The target is a SnoaL-like domain-containing protein from Paracoccaceae, and the sequence used may be a single domain of it. The site combines helical surface with short stretches of strand and loop, and the binder is a helical minibinder of 75 residues.

Target sequence: MRLLNKDEIVKLANSYAKAWTAHDGAAVAGHFADHGTAEVNGAEPVKGHAAIAELTTALFEMFADLHMMCDDIRISGHNAVVTWTFYGHHADNAKFAKISGWEEWTLTDDLKIARSRRWYDPEDLIEQCGEAAAQMN

Starting binder: SFEEVLQEIRDLAKSNLSKKEKKKEAEKKFKELGKALQEKIAEIYAELGDSAEASKKVRKAFKQWLFAQLVLSRL

A model of the two together, with the target as the first chain:
């Protein structure tokens, strides 16, 4: 394994947050390795750029003014943990939500996300956007 | 099917099961939901190819999947 430059990993995190805030699902997915995976709260991982871009774009449809901030990053070797804050208004009821969580990364030698595991508290989202915004109906 | 798993999750949420029983069933449904989503996405692409219509349906499936996960997390 190649020693990764910490400054480049910080730039990757900022680029990632910028792509989210630009509502560019393809750009978000482009930060991942070709067969990279994205997992949310322990659910079945989503694999590959096309699927990750569609998942990301679905989130932009749910929060049309979504912004992402990278709050902090901790780096050790090829691993990083990014703490983030997402905020925006839910498309169905216009209620504002501001959710903090983190994203665990395993990085490739060429600074792509091989595996991402995102964690946040779903009850926090429900409390802010209302139960109707969280319902399947 | 994906739609059947979604309905089972709604039924579970409305059921008279205890909190402990709902949590156990929710963990099982969480796994089933992931597999069903993968099958649904594959089905969409098999029917519609890599088209704008396929993308729209895949995004809808992802929204339903995310919503179902929130429902399960409350159980």
């Amino acid at each position: 394994m190649r020693l990764l430059n910490k400054d480049e990993i910080v730039k990757l995190a900022n680029s990632y947050a910028k792509a989210w805030t630009a509502h560019d699902g393809a750009a978000v997915a482009g930060h991942f390795a070709d067969h990279g995976t994205a997992e949310v709260n322990g659910a079945e991982p989503v694999k590959g750029h096309a699927a990750i871009a569609e998942l990301t774009t679905a989130l932009f449809e749910m929060f049309a003014d979504l912004h992402m901030m990278c709050d902090d990053i901790r780096i050790s070797g090829h691993n990083a943990v990014v703490t983030w804050t997402f905020y925006g208004h839910h498309a169905d009821n216009a209620k504002f939500a501001k959710i903090s969580g983190w994203e665990e990364w395993t990085l490739t030698d060429d600074l792509k996300i091989a595996r991402s595991r995102r964690w946040y508290d779903p009850e926090d989202l429900i409390e802010q956007c209302g139960e109707a915004a969280a319902q399947m109906n | 099917s994906f739609e059947e798993v979604l309905q089972e999750i709604r039924d579970l949420a409305k059921s008279n099961l205890s909190k402990k029983e709902k949590k156990k069933e929710a963990e099982k449904k969480f796994k089933e939901l992931g597999k069903a989503l993968q099958e649904k996405i594959a089905e969409i692409y098999a029917e519609l190819g890599d088209s704008a219509e396929a993308s729209k349906k895949v995004r809808k499936a992802f929204k339903q999947w995310l919503f179902a996960q929130l429902v399960l997390s409350r159980l």

On the target, one helix presents Glu54 and Glu61 beside the nonpolar Leu55, Ala58, Leu59 and Met62. Nearby lies the segment from Val40 to Val46, and the site continues past Pro122 and Ile126 to the end of the chain, Ala133 to Asn137. The binder meets this surface mainly with its third helix. All structures and effects described here are predictions from a model, and none has been checked by experiment.

The first mutant changes Arg10 to Lys in the binder's first helix and ranks about level with the start. Arginine rests against the target's Met136, whereas lysine only grazes Met136 and Asn137. Loosening this contact seems to cost little, and the starting design is kept.

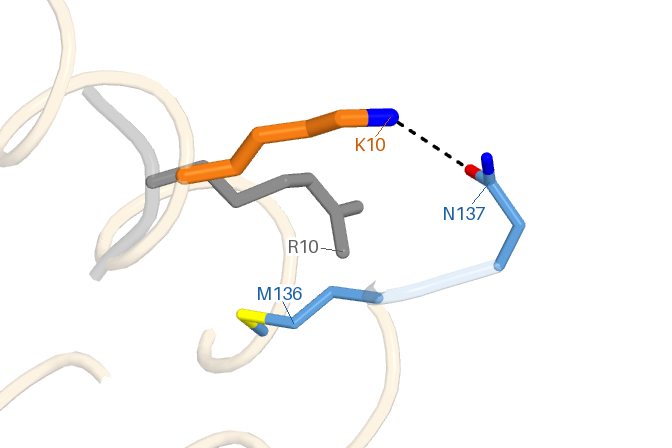
Arg10 to Lys beside the target's Met136 and Asn137, with the old side chain in gray, the new one in orange and target residues in blue. These views use one predicted model apiece and draw its polar contacts as dashes; the description keeps to bonds found in a majority of the models.

Phe67 to Ser, in the third helix, is predicted to improve binding. The phenyl ring lies across the target's Ala133 to Met136. Serine stays against this stretch and hydrogen-bonds to the backbone of Ala133 and Gln135. The binder's Arg10 also gains a hydrogen bond to the Met136 backbone, while its Leu70 and Val71 reach the target's Ala133 and Ala134, respectively. A smaller side chain may let the target's tail settle closer. This becomes the best design so far.

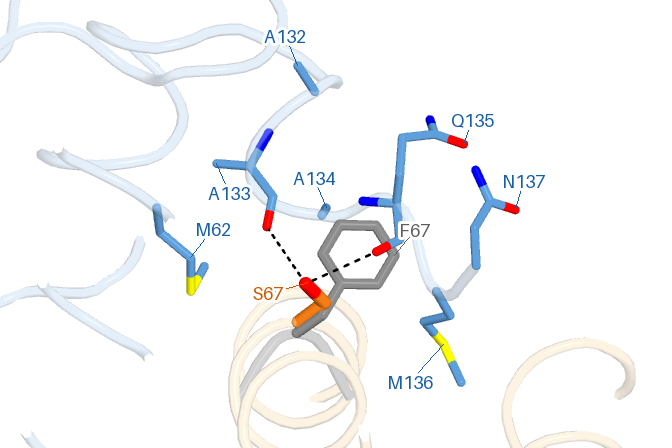
Phe67 to Ser, with the target's Met62 and Ala132 to Asn137.

With Ser55 to Lys, also in the third helix, predicted affinity rises. Serine's hydrogen bond to the target's Glu54 gives way to a lysine lying along that residue. No salt bridge appears, but a positive charge plausibly suits this acidic surface. Lys55 is carried forward alongside Ser67.

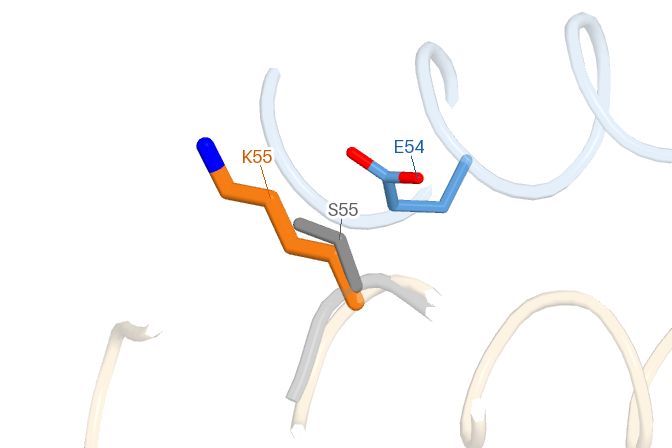
Ser55 to Lys next to the target's Glu54.

A mutant combining Arg59 to Glu, Lys60 to Glu and Leu66 to Ile ranks far lower, and the model cannot place it reliably on the target. In the best design so far, Arg59 forms salt bridges with the target's Glu54 and Glu61, Lys60 brushes its Asn137, and Leu66 sits against its Leu55 and Leu59. Facing glutamates with another glutamate is a likely problem, though the three effects cannot be separated.

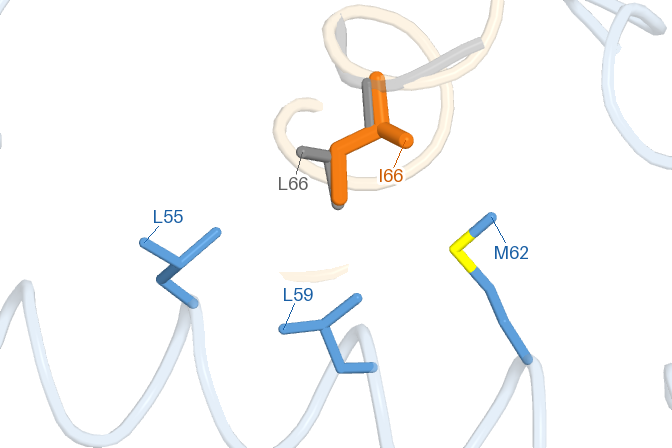
Leu66 to Ile, overlaid on the earlier design's pose, with the target's Leu55, Leu59 and Met62.

Arg59 to His, on its own, is strongly disfavored by the calculation. Histidine hydrogen-bonds to the target's Glu54 and Glu61, but the salt bridges and the contact with Ala58 are gone, and the binder's Lys55 leaves Glu54. A short, mostly neutral ring appears to be a poor replacement for a long, charged side chain, even when it finds the same partners.

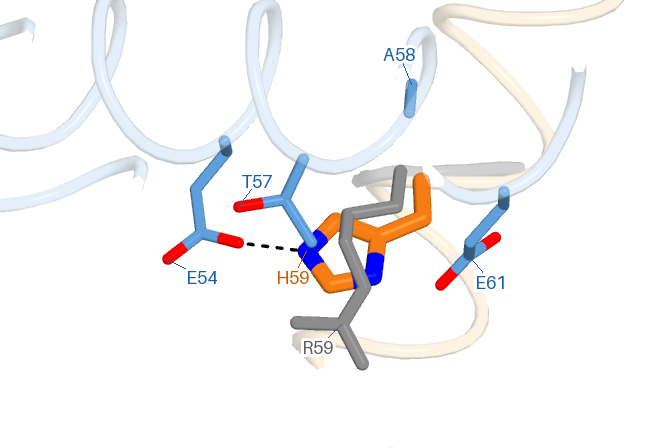
Arg59 to His among the target's Glu54, Thr57, Ala58 and Glu61.

Together, Arg59 to Trp, Trp65 to Phe and Leu70 to Phe are expected to reduce affinity sharply. The binder is modelled in a different pose, with Trp59 against the target's Asp72, Arg74 and Thr83, Phe65 against Val81 and Glu104, and Phe70 against Gly77. Trp65 thus gives up the target's Ala43, Val46 and Leu55, and Leu70 the patch around Pro122. The move suggests that the original fit is disrupted, without showing which substitution is responsible.

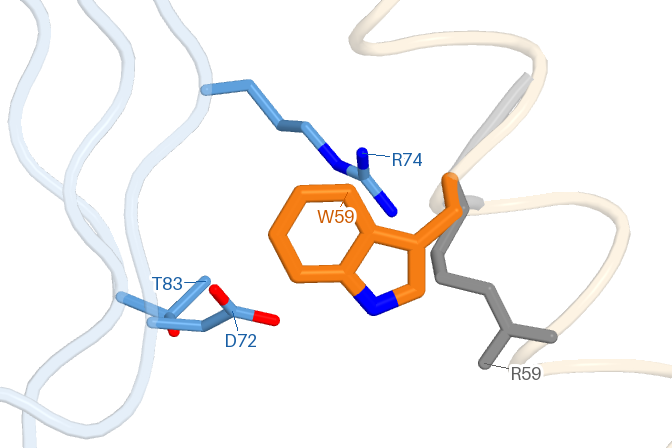
Arg59 to Trp, with the old binder overlaid on the new pose, near the target's Asp72, Arg74 and Thr83.

The mutant carrying only Arg59 to Leu ranks lower. Leucine keeps the contacts with the target's Glu54, Thr57 and Ala58 but cannot form salt bridges. The binder's Tyr45 picks up a hydrogen bond to Glu54, while its Lys55 loses Glu54 and its Phe62 loses the target's Val46. Leucine may mimic arginine's aliphatic stem, which would explain a milder penalty than histidine's, while still missing the charge.

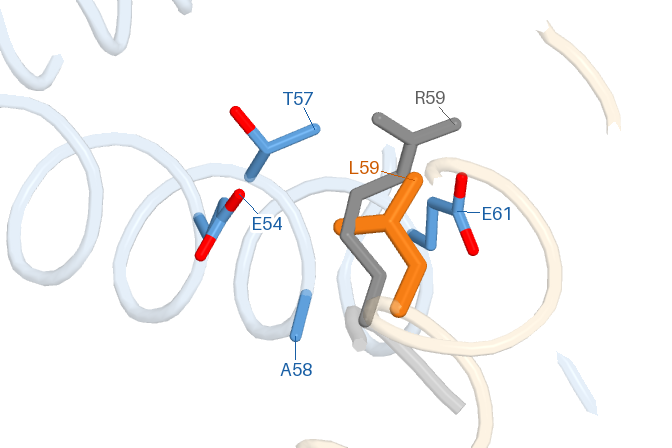
Arg59 to Leu, with the target's Glu54, Thr57, Ala58 and Glu61.

Asp50 to Glu leaves predicted affinity essentially unchanged. This residue sits in a binder loop, and neither side chain makes lasting contact with the target. The charge is also conserved, so little effect is unsurprising. Asp50 stays.

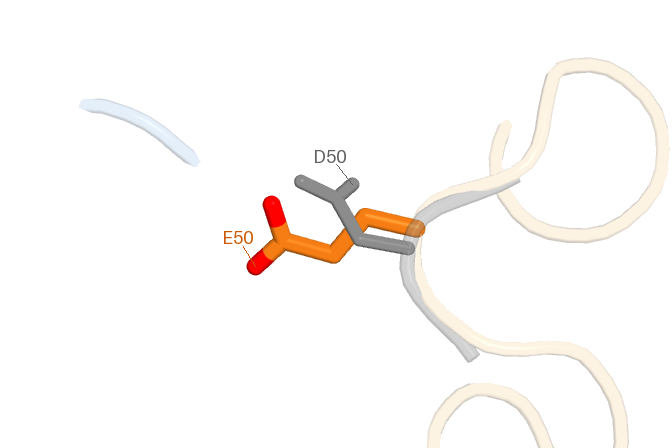
Asp50 to Glu, with no target residue near enough to be drawn.

For Leu6 to Met, in the first helix, the ranking hardly moves. Methionine makes fuller contact with the target's Met136 than leucine does, and the binder's Leu70 gains the target's Ala134, but its Ser67 no longer rests on Met136. These shifts may simply offset one another, and Leu6 is retained.

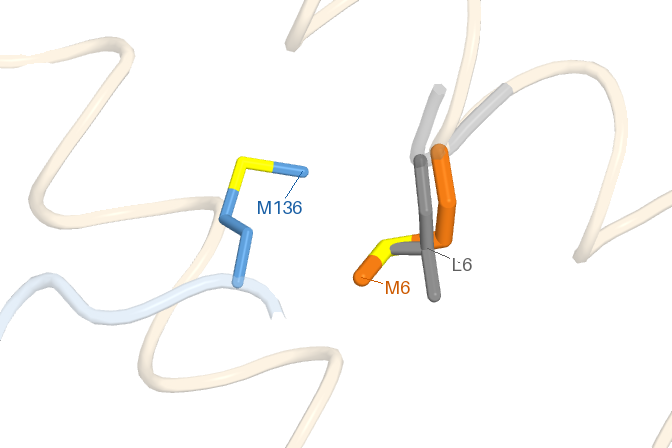
Leu6 to Met beside the target's Met136.

Arg10 to Ala, Phe62 to Gln and Lys63 to His are jointly predicted to impair binding severely, and no dependable pose emerges. The substitutions remove Arg10's hydrogen bond to the target's Met136 backbone, the Phe62 ring that covers its Val46 and Leu55, and the lysine that pairs with its Glu61. Losing nonpolar cover and a complementary charge at once could well be too much, although no single cause is isolated.

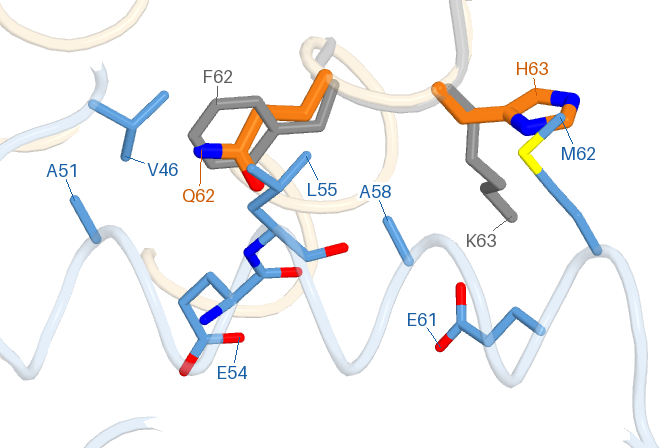
Phe62 to Gln and Lys63 to His, overlaid on the earlier design's pose, with target residues including Val46, Leu55, Glu61 and Met62.

Predicted affinity falls for the combination of Tyr45 to Arg, Ser73 to Leu and Arg74 to Glu. Tyr45, in the second helix, skims the target's Glu54, whereas arginine there finds no stable partner. Leu73 keeps the target's Pro122 and adds Asn41. Glu74 retains the contact with the target's Ile126 and hydrogen-bonds to the backbone of Glu123, but it also brings a negative charge close to that glutamate. Repulsion may outweigh the added contacts, though the other substitutions could contribute.

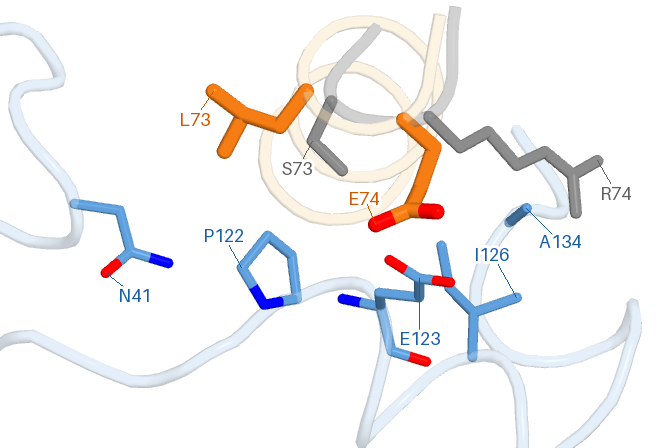
Arg74 to Glu and Ser73 to Leu, with the target's Asn41, Pro122, Glu123, Ile126 and Ala134.

The calculation heavily disfavors Arg10 to Lys with Arg59 to Lys and Leu70 to Pro. Lys10 loses hold of the target's Met136, and Lys59 keeps the salt bridge to Glu61 but not to Glu54. Leu70 spans the target's Pro122, Leu125, Ile126 and Ala133, whereas proline reaches only Ile126. Proline also tends to distort a helix, making it a natural suspect, but this mutant cannot tell whether lysine alone would serve at position 59.

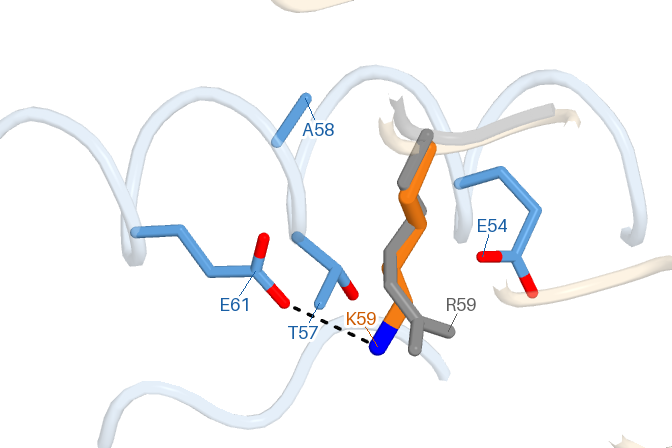
Arg59 to Lys, with the target's Glu54, Thr57, Ala58 and Glu61.

Lys63 to Asp, Gln64 to Arg and Gln69 to Ile, all in the third helix, give a mutant that ranks much lower. Its position on the target is uncertain. Beforehand, Lys63 lies over the target's Ala58 and Met62 and pairs with Glu61, Gln64 meets Asn137, and Gln69 lightly touches Val40 and Ala43. Aspartate would both shorten the side chain and oppose Glu61 in charge, a plausible but unproven reason for the drop.

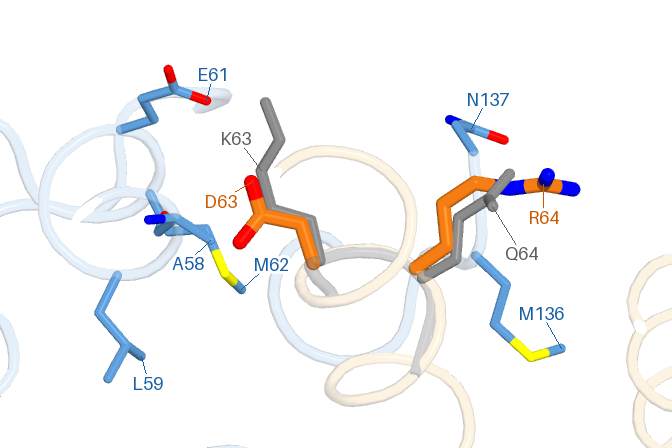
Lys63 to Asp and Gln64 to Arg, overlaid on the earlier design's pose, with target residues including Ala58, Glu61, Met62 and Asn137.

Ala68 to Met, in the third helix, makes no appreciable difference to predicted binding. Alanine sits against the target's Met136, while the longer methionine only brushes Met136 and Asn137. The binder's Leu70 gains the target's Ala134, but its Ile9 loses Met136 and its Ser67 loses the hydrogen bonds to the target backbone. The level result hints that those bonds are not essential. Ala68 is kept.

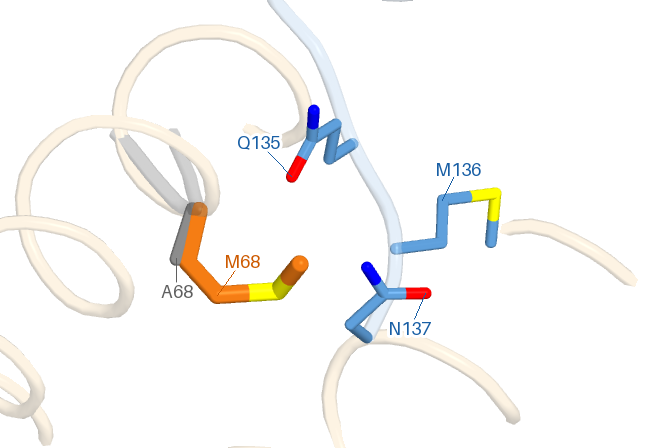
Ala68 to Met near the target's Gln135, Met136 and Asn137.

Under Arg59 to Tyr, predicted affinity falls steeply, and the model offers no trustworthy arrangement of the complex. Tyrosine cannot reproduce the salt bridges to the target's Glu54 and Glu61, and its rigid ring may fit badly over Thr57 and Ala58. This agrees with the histidine and leucine mutants, which also lack arginine's reach and reliable charge.

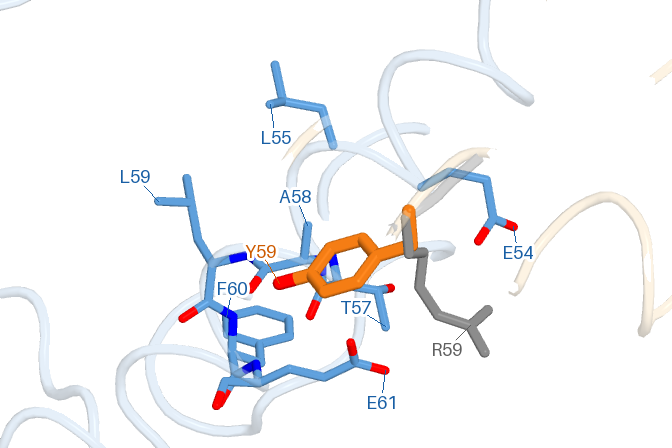
Arg59 to Tyr, overlaid on the earlier design's pose, with target residues including Glu54, Thr57, Ala58 and Glu61.

The set of Tyr45 to Phe, Ser67 to Val and Gln69 to Met is expected to enhance affinity. Phe45 rests on the target's Ala50, where tyrosine only skimmed Glu54. Val67 gives up serine's hydrogen bonds and lies against the target's Ala134, Gln135 and Met136. Met69, like glutamine, only grazes the target's Val40 and Ala43.

Elsewhere, the binder's Leu6, Trp65 and Leu66 gain the target's Met136, Val40 and Met62, respectively, while Arg10 loses its hydrogen bond and Leu66 leaves the target's Leu55. Better nonpolar packing may explain the gain, but no one substitution can be credited. All three enter the best design so far.

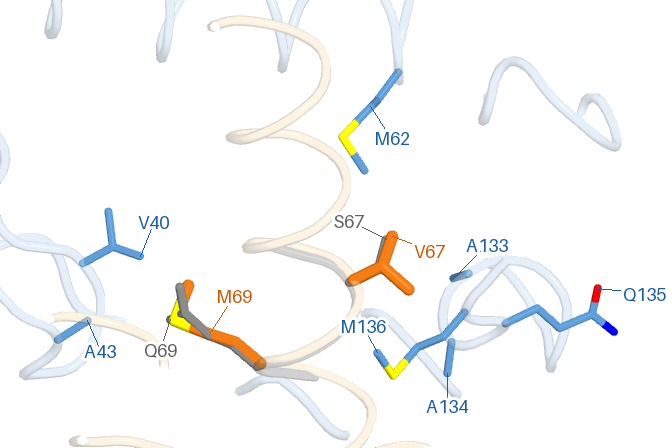
Ser67 to Val and Gln69 to Met, with the target's Val40, Ala43, Met62 and Ala133 to Met136.

Leu37 to Phe, in the second helix, is predicted to impair binding greatly. Leucine has no persistent target contact, and phenylalanine just reaches the target's Val46. However, the binder's Trp65 loses the target's Val40 and Leu55, and its Leu66 loses Met62. A salt bridge from the binder's Arg74 to the target's Glu123 does not compensate. The larger ring probably displaces neighbors that do the packing, so Leu37 stays.

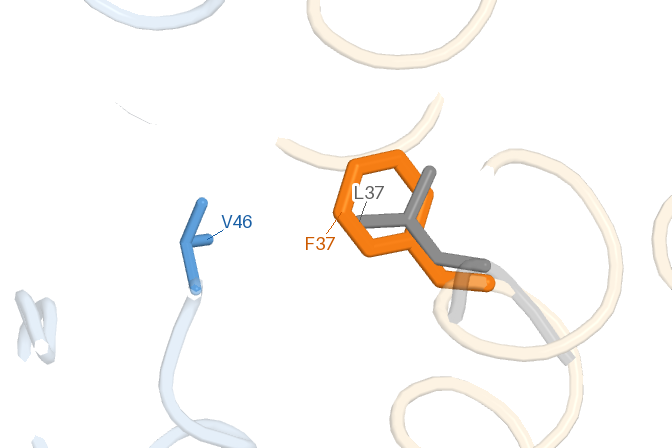
Leu37 to Phe near the target's Val46.

Gly34 to Pro, in the same helix, ranks far below the best design so far. Proline makes firmer contact with the target's Glu44 than glycine does, but the binder's Phe30 loses the target's Gly42 and Ala43, and its Gln38 loses Glu44. Proline has no backbone amide hydrogen and may bend the helix, pulling the flanking turns away from the target's loop.

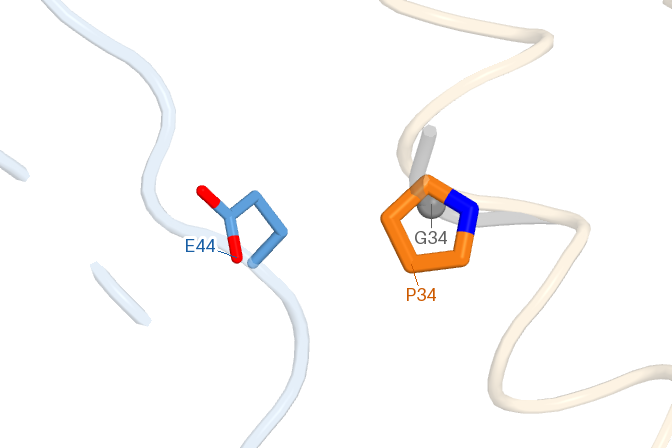
Gly34 to Pro beside the target's Glu44.

Trp65 to Phe, now made alone, is expected to reduce affinity substantially. Tryptophan spans the target's Val40, Ala43 and Leu55, and phenylalanine keeps only Ala43. The binder's Phe30 and Met69 gain the target's Asn41 and Tyr120, respectively, without making up the loss. The smaller ring seems unable to bridge this nonpolar patch, and Trp65 is retained.

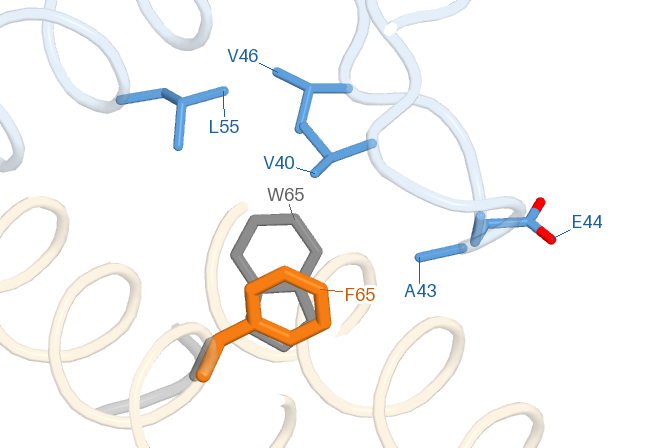
Trp65 to Phe among the target's Val40, Ala43, Glu44, Val46 and Leu55.

The best design overall carries Tyr45 to Phe, Ser55 to Lys, Phe67 to Val and Gln69 to Met. It ranks far higher than the start, and its interface is predicted with confidence.

Final binder: SFEEVLQEIRDLAKSNLSKKEKKKEAEKKFKELGKALQEKIAEIFAELGDSAEAKKKVRKAFKQWLVAMLVLSRL

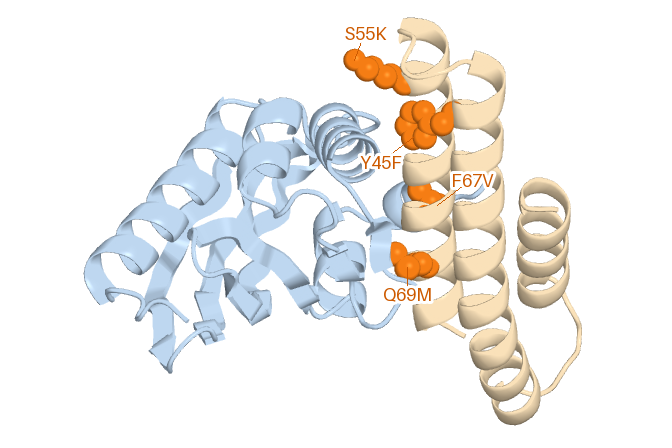
The final complex, with the target in pale blue, the binder in pale orange and side chains that differ from the start as orange spheres.

Against this target, the predictions favor long, positive side chains facing Glu54 and Glu61, supplied by the binder's Lys55, Arg59 and Lys63. Arginine at 59 has the clearest support, since histidine, leucine and tyrosine each rank lower. Beside these charges, the target's nonpolar surface is covered by the binder's Phe62, Trp65 and Leu66, with the full tryptophan ring preferred at 65. Further along, the binder's Leu70 covers the patch around the target's Pro122 and Ile126, and its Arg74 pairs with Glu131. The evidence for positions 62, 63, 66, 70 and 74 comes from contacts and combined substitutions, so it is less direct.

Facing the target's tail, the predictions favor a compact residue at binder position 67: serine over phenylalanine, and valine when accompanied by Phe45 and Met69. The conservative changes tried at binder positions 6, 10 and 50, and methionine at 68, matter little. The calculations argue against acidic residues opposite the target's glutamates, rings at position 59, proline within the contacting helices, and extra bulk at position 37, where a residue that hardly meets the target can apparently unsettle those that do.